# Nanobody edits at a helical site on a Haemophilus dithiol-disulfide isomerase

Target, a dithiol-disulfide isomerase sequence from Haemophilus: MSKTEILFSNNWNVRVSDPGEEGNVNHFFETVYLTLEAKIENGKAAYEFVRKVEDDVKVQRQFTDLDELFEFLGQYLSPVALGNVGVKIGQLNLT

Starting nanobody (VHH): QVQLQESGGGLVQAGGSLRLSCAASGNIRSLNFIGWYRQAPGKEREFVAAILSDGTTGYADSVKGRFTISRDNAKNTVYLQMNSLKPEDTAVYYCASKGGRYWGQGTQVTVSS

Computed backbone of the complex, before any changes:
């Protein structure tokens, strides 16, 4: 049986400005989502990072190597968020 | 590849200070994240502080204002300066570059009242 654990999940609104007609600037809000999940099967984890803007996936990466994962996450997560992810990974039921 | 080794723990009176060291076996600049964690007897491991390769730092709420993490690339070492120590800071302290179930032996910090 497989199991999915949420290691990090956050979202926020970003103000988007586009050129409008006749020199006007249009302003909109879009929601950015960051998620990191561990999918655990037979005591082994694979990690999936997703960054979306609304429903549009902008970044999707999978990892099995923790060194590679943490090197990658440094581009997106604060030191505290990374530390908390580390604690959660240590709590996974892996073999 | 790069291994991290903790040192600097000991016994100290409440209100005192200690500096922990996390020495790297290789180029510490190749590690984007270095974190300090701790585990008290009968409790789960908890995050304490971290520093990124760009110098950005972060702290658990329980240690903000009392602990300072720093990096010395010339000495290939990350430090945790612990001031105003409290008995509840008593734990084994670990440094690590990633998550996992095992971070080494750690260094014991004991704060007596």
């Amino acid at each position: 049986m497989s199991k999915t654990e949420i290691l990090f999940s956050n979202n926020w609104n970003v103000r988007v400005s586009d050129p409008g007609e006749e020199g006007n600037v249009n302003h909109f809000f879009e929601t950015v989502y960051l998620t990191l999940e561990a999918k655990i099967e037979n005591g082994k984890a694979a990690y999936e990072f997703v960054r979306k803007v609304e429903d549009d996936v902008k970044v999707q990466r999978q990892f099995t190597d923790l060194d590679e994962l943490f090197e990658f996450l440094g581009q997106y997560l604060s030191p505290v968020a990374l530390g908390n992810v580390g604690v959660k990974i240590g709590q996974l039921n892996l073999t | 590849q790069v291994q991290l080794q903790e040192s600097g723990g000991g016994l100290v009176q409440a209100g005192g200070s200690l500096r922990l060291s996390c020495a790297a076996s290789g180029n510490i600049r190749s590690l984007n994240f270095i974190g300090w964690y701790r585990q008290a007897p009968g409790k789960e491991r908890e995050f304490v502080a971290a520093i990124l390769s760009d110098g950005t730092t972060g702290y658990a709420d329980s240690v903000k204002g009392r602990f300072t993490i720093s990096r010395d690339n010339a000495k290939n070492t990350v430090y945790l300066q612990m001031n105003s120590l409290k008995p509840e800071d008593t734990a084994v302290y670990y440094c690590a570059s990633k998550g996992g179930r095992y971070w080494g032996q750690g260094t014991q910090v004991t704060v007596s009242s």

The site was helical and largely nonpolar, built around target L66, F70, P79, V80, L82, G83 and V87, with acidic D67 and E71 beside F70. The nanobody met it with all three CDR loops and with framework residues Y37 and F47. Numbering is sequential along each chain, without antibody conventions.

All structures and binding outcomes were computed, and none was measured. Each variant carried one nanobody edit and was compared with the parent, the best design up to that point.

## The CDR loops around target F70 and P79

G99->N added a side chain to a CDR3 glycine that grazed target F70, G86 and I89. Bearing this substitution, the binder was predicted to bind far less strongly. It had no reliable placement on the target. Glycine allows close approach and unusual backbone angles, and asparagine may have compromised either.

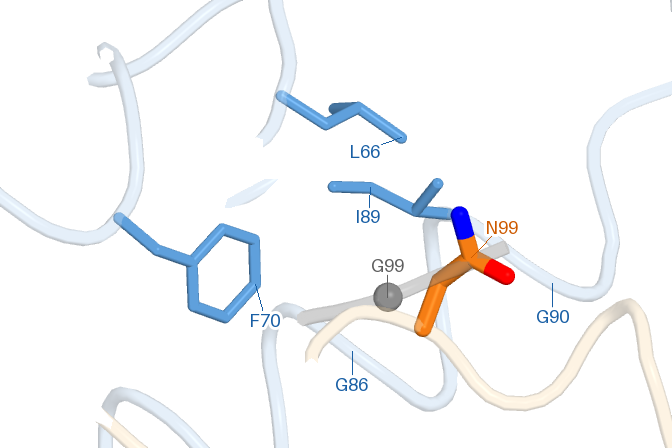
G99->N near target F70, G86 and I89, with the old residue gray, the new side chain orange and target residues blue. The close-ups each come from a single predicted structure, whose polar contacts are dashed; the text counts only contacts that most of the models share.

F33->L replaced a CDR1 ring that rested against target F70, L82 and G83. Once it was introduced, the nanobody became a much weaker binder in the prediction, with no dependable pose. Leucine is still hydrophobic, so the loss suggested that the flat ring's shape mattered.

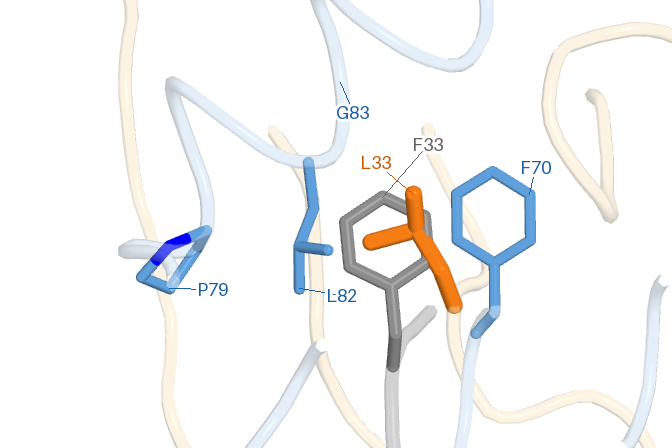
F33->L with target F70, P79, L82 and G83.

L52->A shortened a CDR2 side chain that lay against target P79 and L82. Relative to the parent, its predicted binding was far worse. The complex became uncertain, plausibly because a methyl group could not cover the nonpolar patch that leucine had reached.

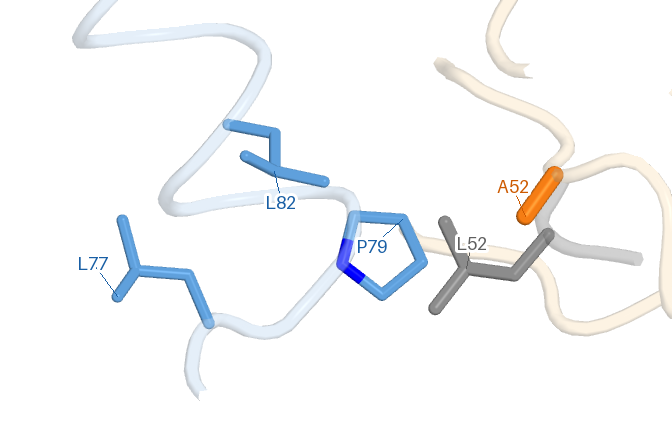
L52->A with target L77, P79 and L82.

Y59->H changed a CDR2 residue that only brushed target V80. The variant's computed affinity increased, and it became the parent. H59 made the same marginal contact, so the contacts did not explain the gain.

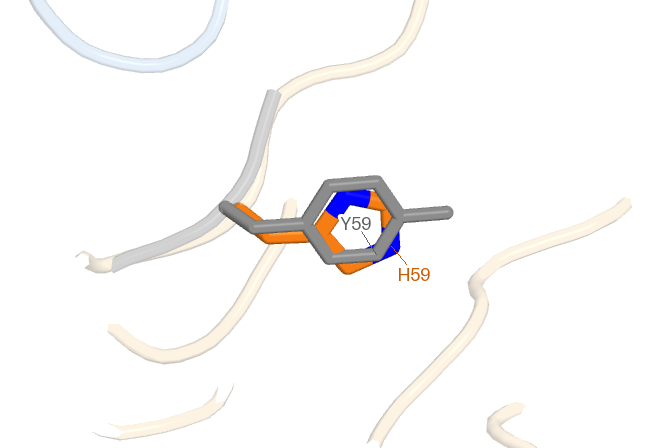
Y59->H, with no target residue near enough to be drawn.

F33->H put a smaller, polar ring where phenylalanine met target F70, L82 and G83. With this substitution, the binder was expected to bind much less strongly. No trustworthy pose emerged. Aromaticity alone seemed insufficient, and histidine's nitrogens would find few partners on this greasy surface.

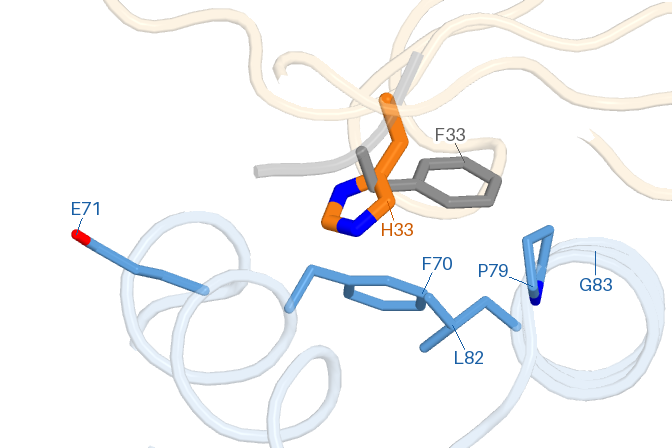
F33->H with target F70, E71, L82 and G83.

G58->N enlarged a CDR2 glycine that skimmed target P79 and V80. The edit made the nanobody a far weaker predicted binder, and its position on the target was unresolved. An amide may have crowded this close approach or disturbed the local backbone.

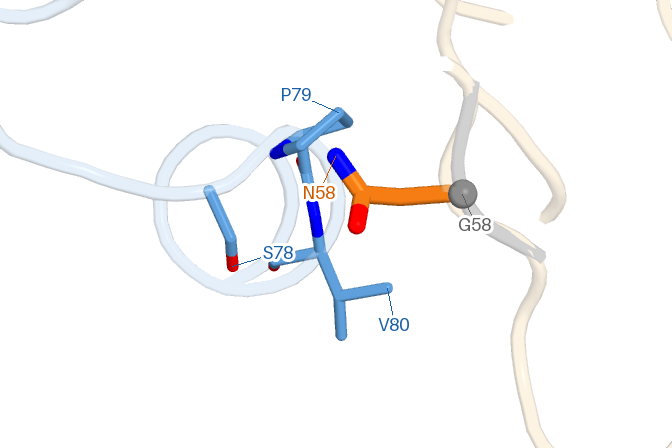
G58->N laid onto the parent's pose, with target S78, P79 and V80.

F33->L came up again, now on the H59 parent, where F33 still contacted target F70, L82 and G83. Relative to that parent, it was modelled to bind far worse. Again no convincing complex formed, so the gain at position 59 had apparently not eased the need for phenylalanine.

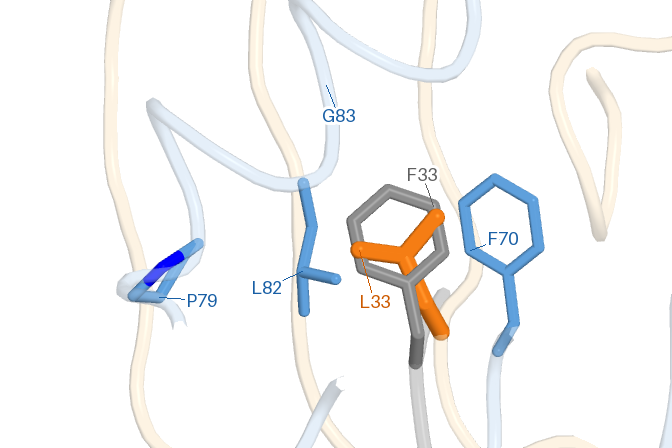
F33->L on the H59 parent, with target F70, L82 and G83.

L52->Y introduced a large ring at a leucine whose packing partner in this parent was target P79. The variant's predicted affinity fell sharply. It lacked a credible pose, perhaps because tyrosine was too long and rigid for the space. Together with the alanine result, this suggested a narrow size preference.

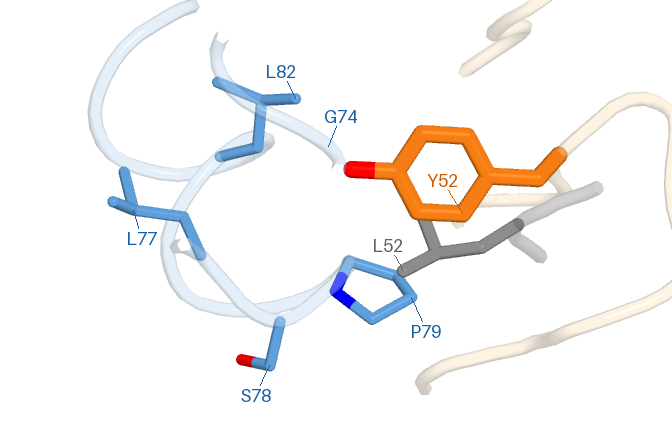
L52->Y with target G74, L77, P79 and L82.

## CDR3 near target D67 and CDR2 near target P79

S97->L placed a branched hydrocarbon at a CDR3 serine in light contact with target D67 and F70. Bearing it, the binder was computed to bind far less strongly. L97 made no consistent target contact. Binder K98 lost its packing against target F70, while binder R101 gained contacts with target L66 and I89. The loop appeared to have shifted, and its new contacts did not compensate.

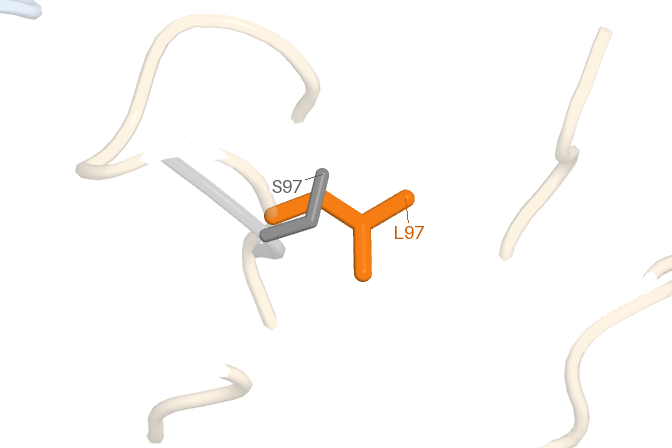
S97->L, with the parent laid onto the variant's pose and no target residue close enough to show.

L52->V trimmed one carbon from the side chain lying against target P79. Once it was introduced, the nanobody became a weaker predicted binder, though the drop was smaller than with alanine or tyrosine. V52 still contacted P79. Valine probably preserved the nonpolar character while filling the space less well.

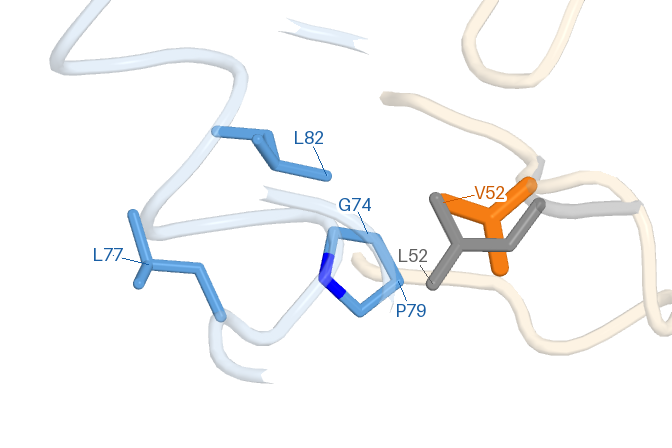
L52->V with target L77, P79 and L82.

T56->V exchanged a hydroxyl for a methyl on another CDR2 residue touching target P79. Relative to the parent, predicted binding was about the same, and the edit was not kept. V56 retained the contact. The two residues are similar in shape, so the hydroxyl seemed to contribute little.

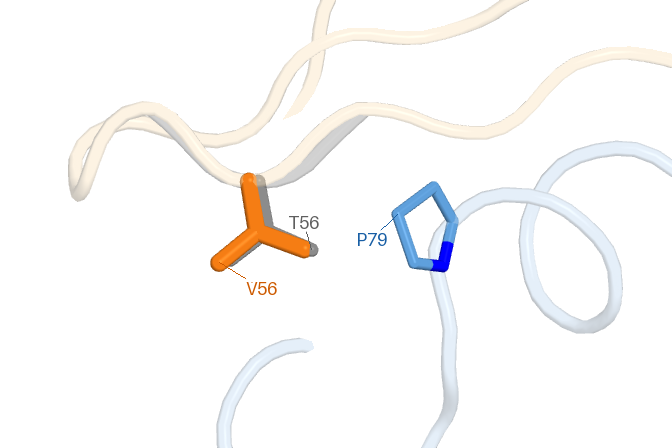
T56->V beside target P79.

## CDR1 and CDR3 along target L66 to G90

F33->I set a beta-branched side chain in place of the ring contacting target F70, L82 and G83. The variant's modelled affinity decreased greatly, and its binding arrangement was uncertain. Like leucine, isoleucine probably could not reproduce the ring's broad, flat surface.

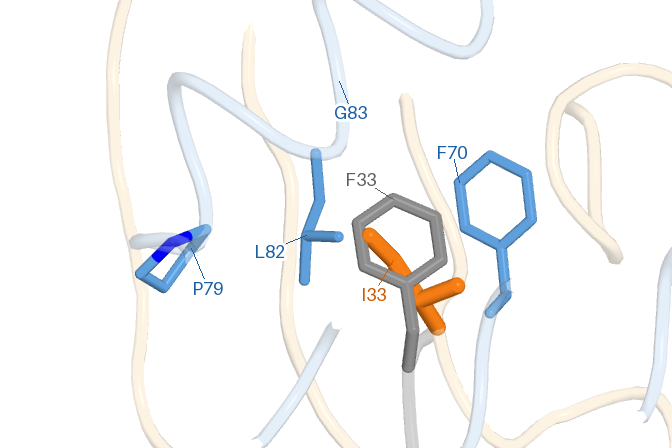
F33->I with target F70, P79, L82 and G83.

G100->D added a carboxylate to a CDR3 glycine that lightly touched target L66, G86, I89 and G90. Carrying this substitution, the binder was predicted to bind much less strongly. It could not be placed reliably. Crowding, burial of a charge against nonpolar residues, or repulsion from target D67 could each have contributed.

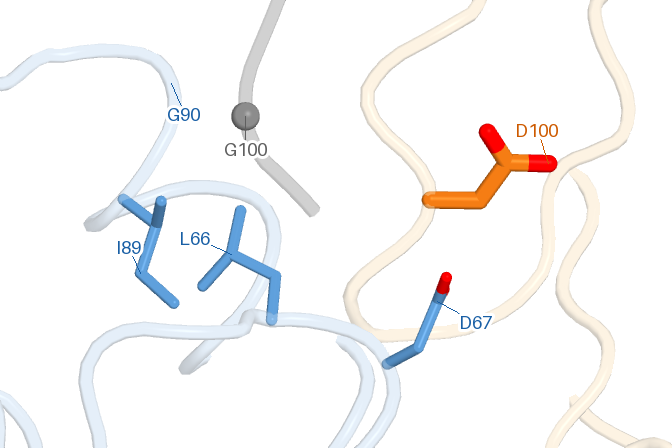
G100->D laid onto the parent's pose, with target L66, D67, I89 and G90.

F33->W enlarged the aromatic group facing target F70, L82 and G83. With it, the nanobody became a far weaker binder in the model, without a well-defined pose. The indole was probably too bulky. With leucine, isoleucine and histidine also failing, the spot appeared to demand a nonpolar ring of phenylalanine's size.

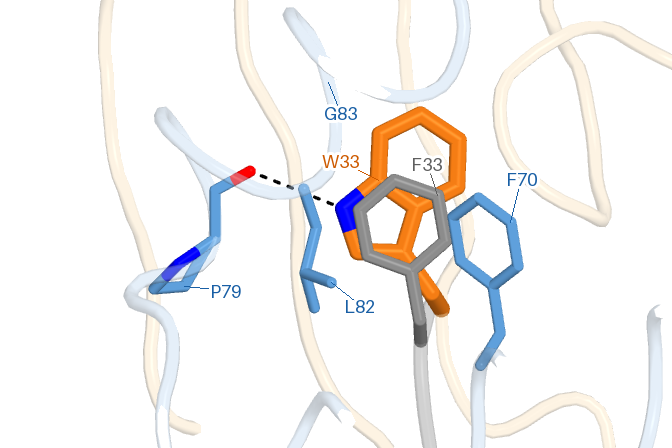
F33->W with target F70, P79, L82 and G83.

K98->H replaced a CDR3 lysine that lay along target L66, D67 and F70 and formed a salt bridge with D67. Relative to the parent, it was predicted to bind better, and it was carried forward with H59. H98 kept the L66 and F70 contacts but lost those with D67. A compact ring may have suited the nonpolar pair better than a flexible chain, and exposed salt bridges often contribute little because water competes for both charges.

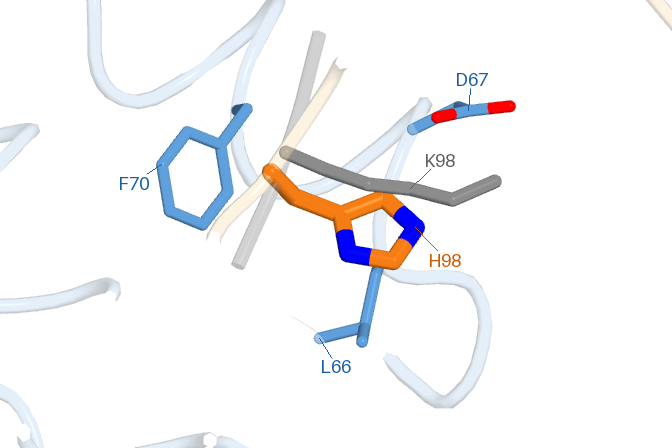
K98->H with target L66, D67 and F70.

N32->Y changed a CDR1 asparagine that contacted target E71. The variant's computed affinity increased, and it became the parent, retaining H59 and H98. Y32 kept E71 and also reached target F70 and G74. The ring likely covered more of the helix, helped by the room that a glycine leaves on a helical surface.

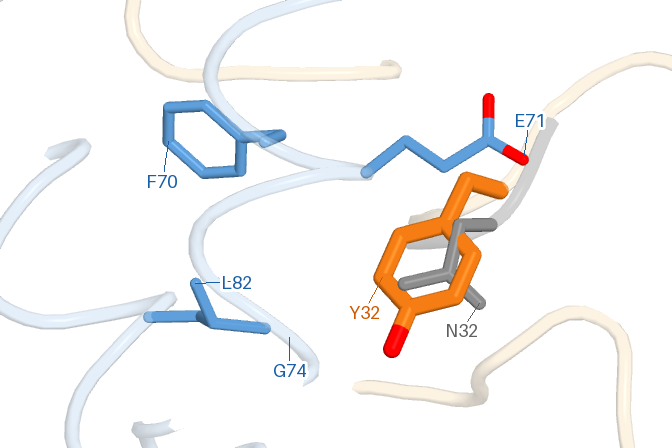
N32->Y with target F70, E71, G74 and L82.

S97->K introduced a positive charge at the CDR3 serine, which in this parent only grazed target D67. Bearing this substitution, the binder was expected to bind with roughly unchanged strength, so serine stayed. K97 formed a salt bridge with D67, but the cost of desolvating and ordering the lysine may have offset it. Its tolerance suggested that leucine's earlier problem was branching or hydrophobicity more than size, although the parents differed.

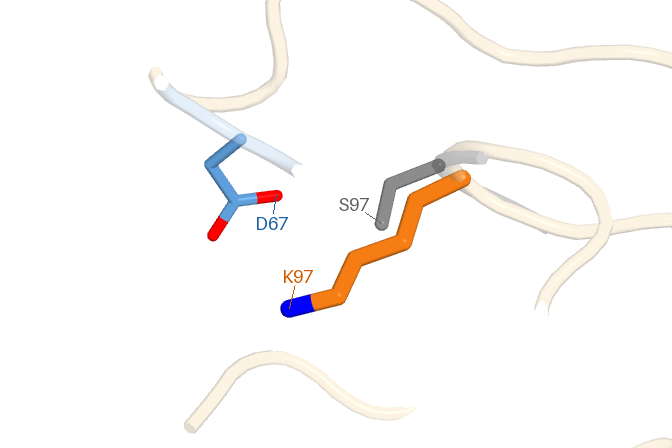
S97->K beside target D67.

## The whole interface

The best design combined N32->Y + Y59->H + K98->H. Its predicted binding was far better than that of the starting nanobody, and its interface was modelled with confidence.

Final sequence: QVQLQESGGGLVQAGGSLRLSCAASGNIRSLYFIGWYRQAPGKEREFVAAILSDGTTGHADSVKGRFTISRDNAKNTVYLQMNSLKPEDTAVYYCASHGGRYWGQGTQVTVSS

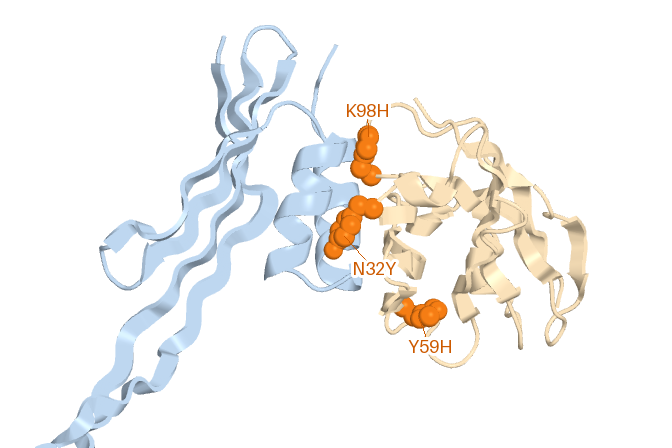
The final complex, with the target pale blue, the binder pale orange and side chains that differ from the start as orange spheres.

The predictions favored close nonpolar packing around target F70 and P79. Binder Y32, F33 and H98 converged on F70. Position 33 needed phenylalanine, position 32 benefited from a ring reaching target G74, and position 98 did better with histidine than lysine. At target P79, leucine was the best fit tried at binder position 52, while position 56 accepted threonine or valine. Histidine was favored at binder position 59 for no evident reason.

The framework completed the modelled interface, with binder F47 against target V80 and G83, binder Y37 against target V87, and binder E44 hydrogen-bonded to target Q91. These positions were not varied, so their preferences remained unknown.

The predictions argued against resizing binder F33 or L52, placing leucine at 97, or replacing the closely approaching glycines at 58, 99 and 100, though each glycine was tested with only one polar or charged residue. Designs gained no predicted advantage from a salt bridge to target D67, and fared best with well-fitted rings and hydrophobic side chains against the helices.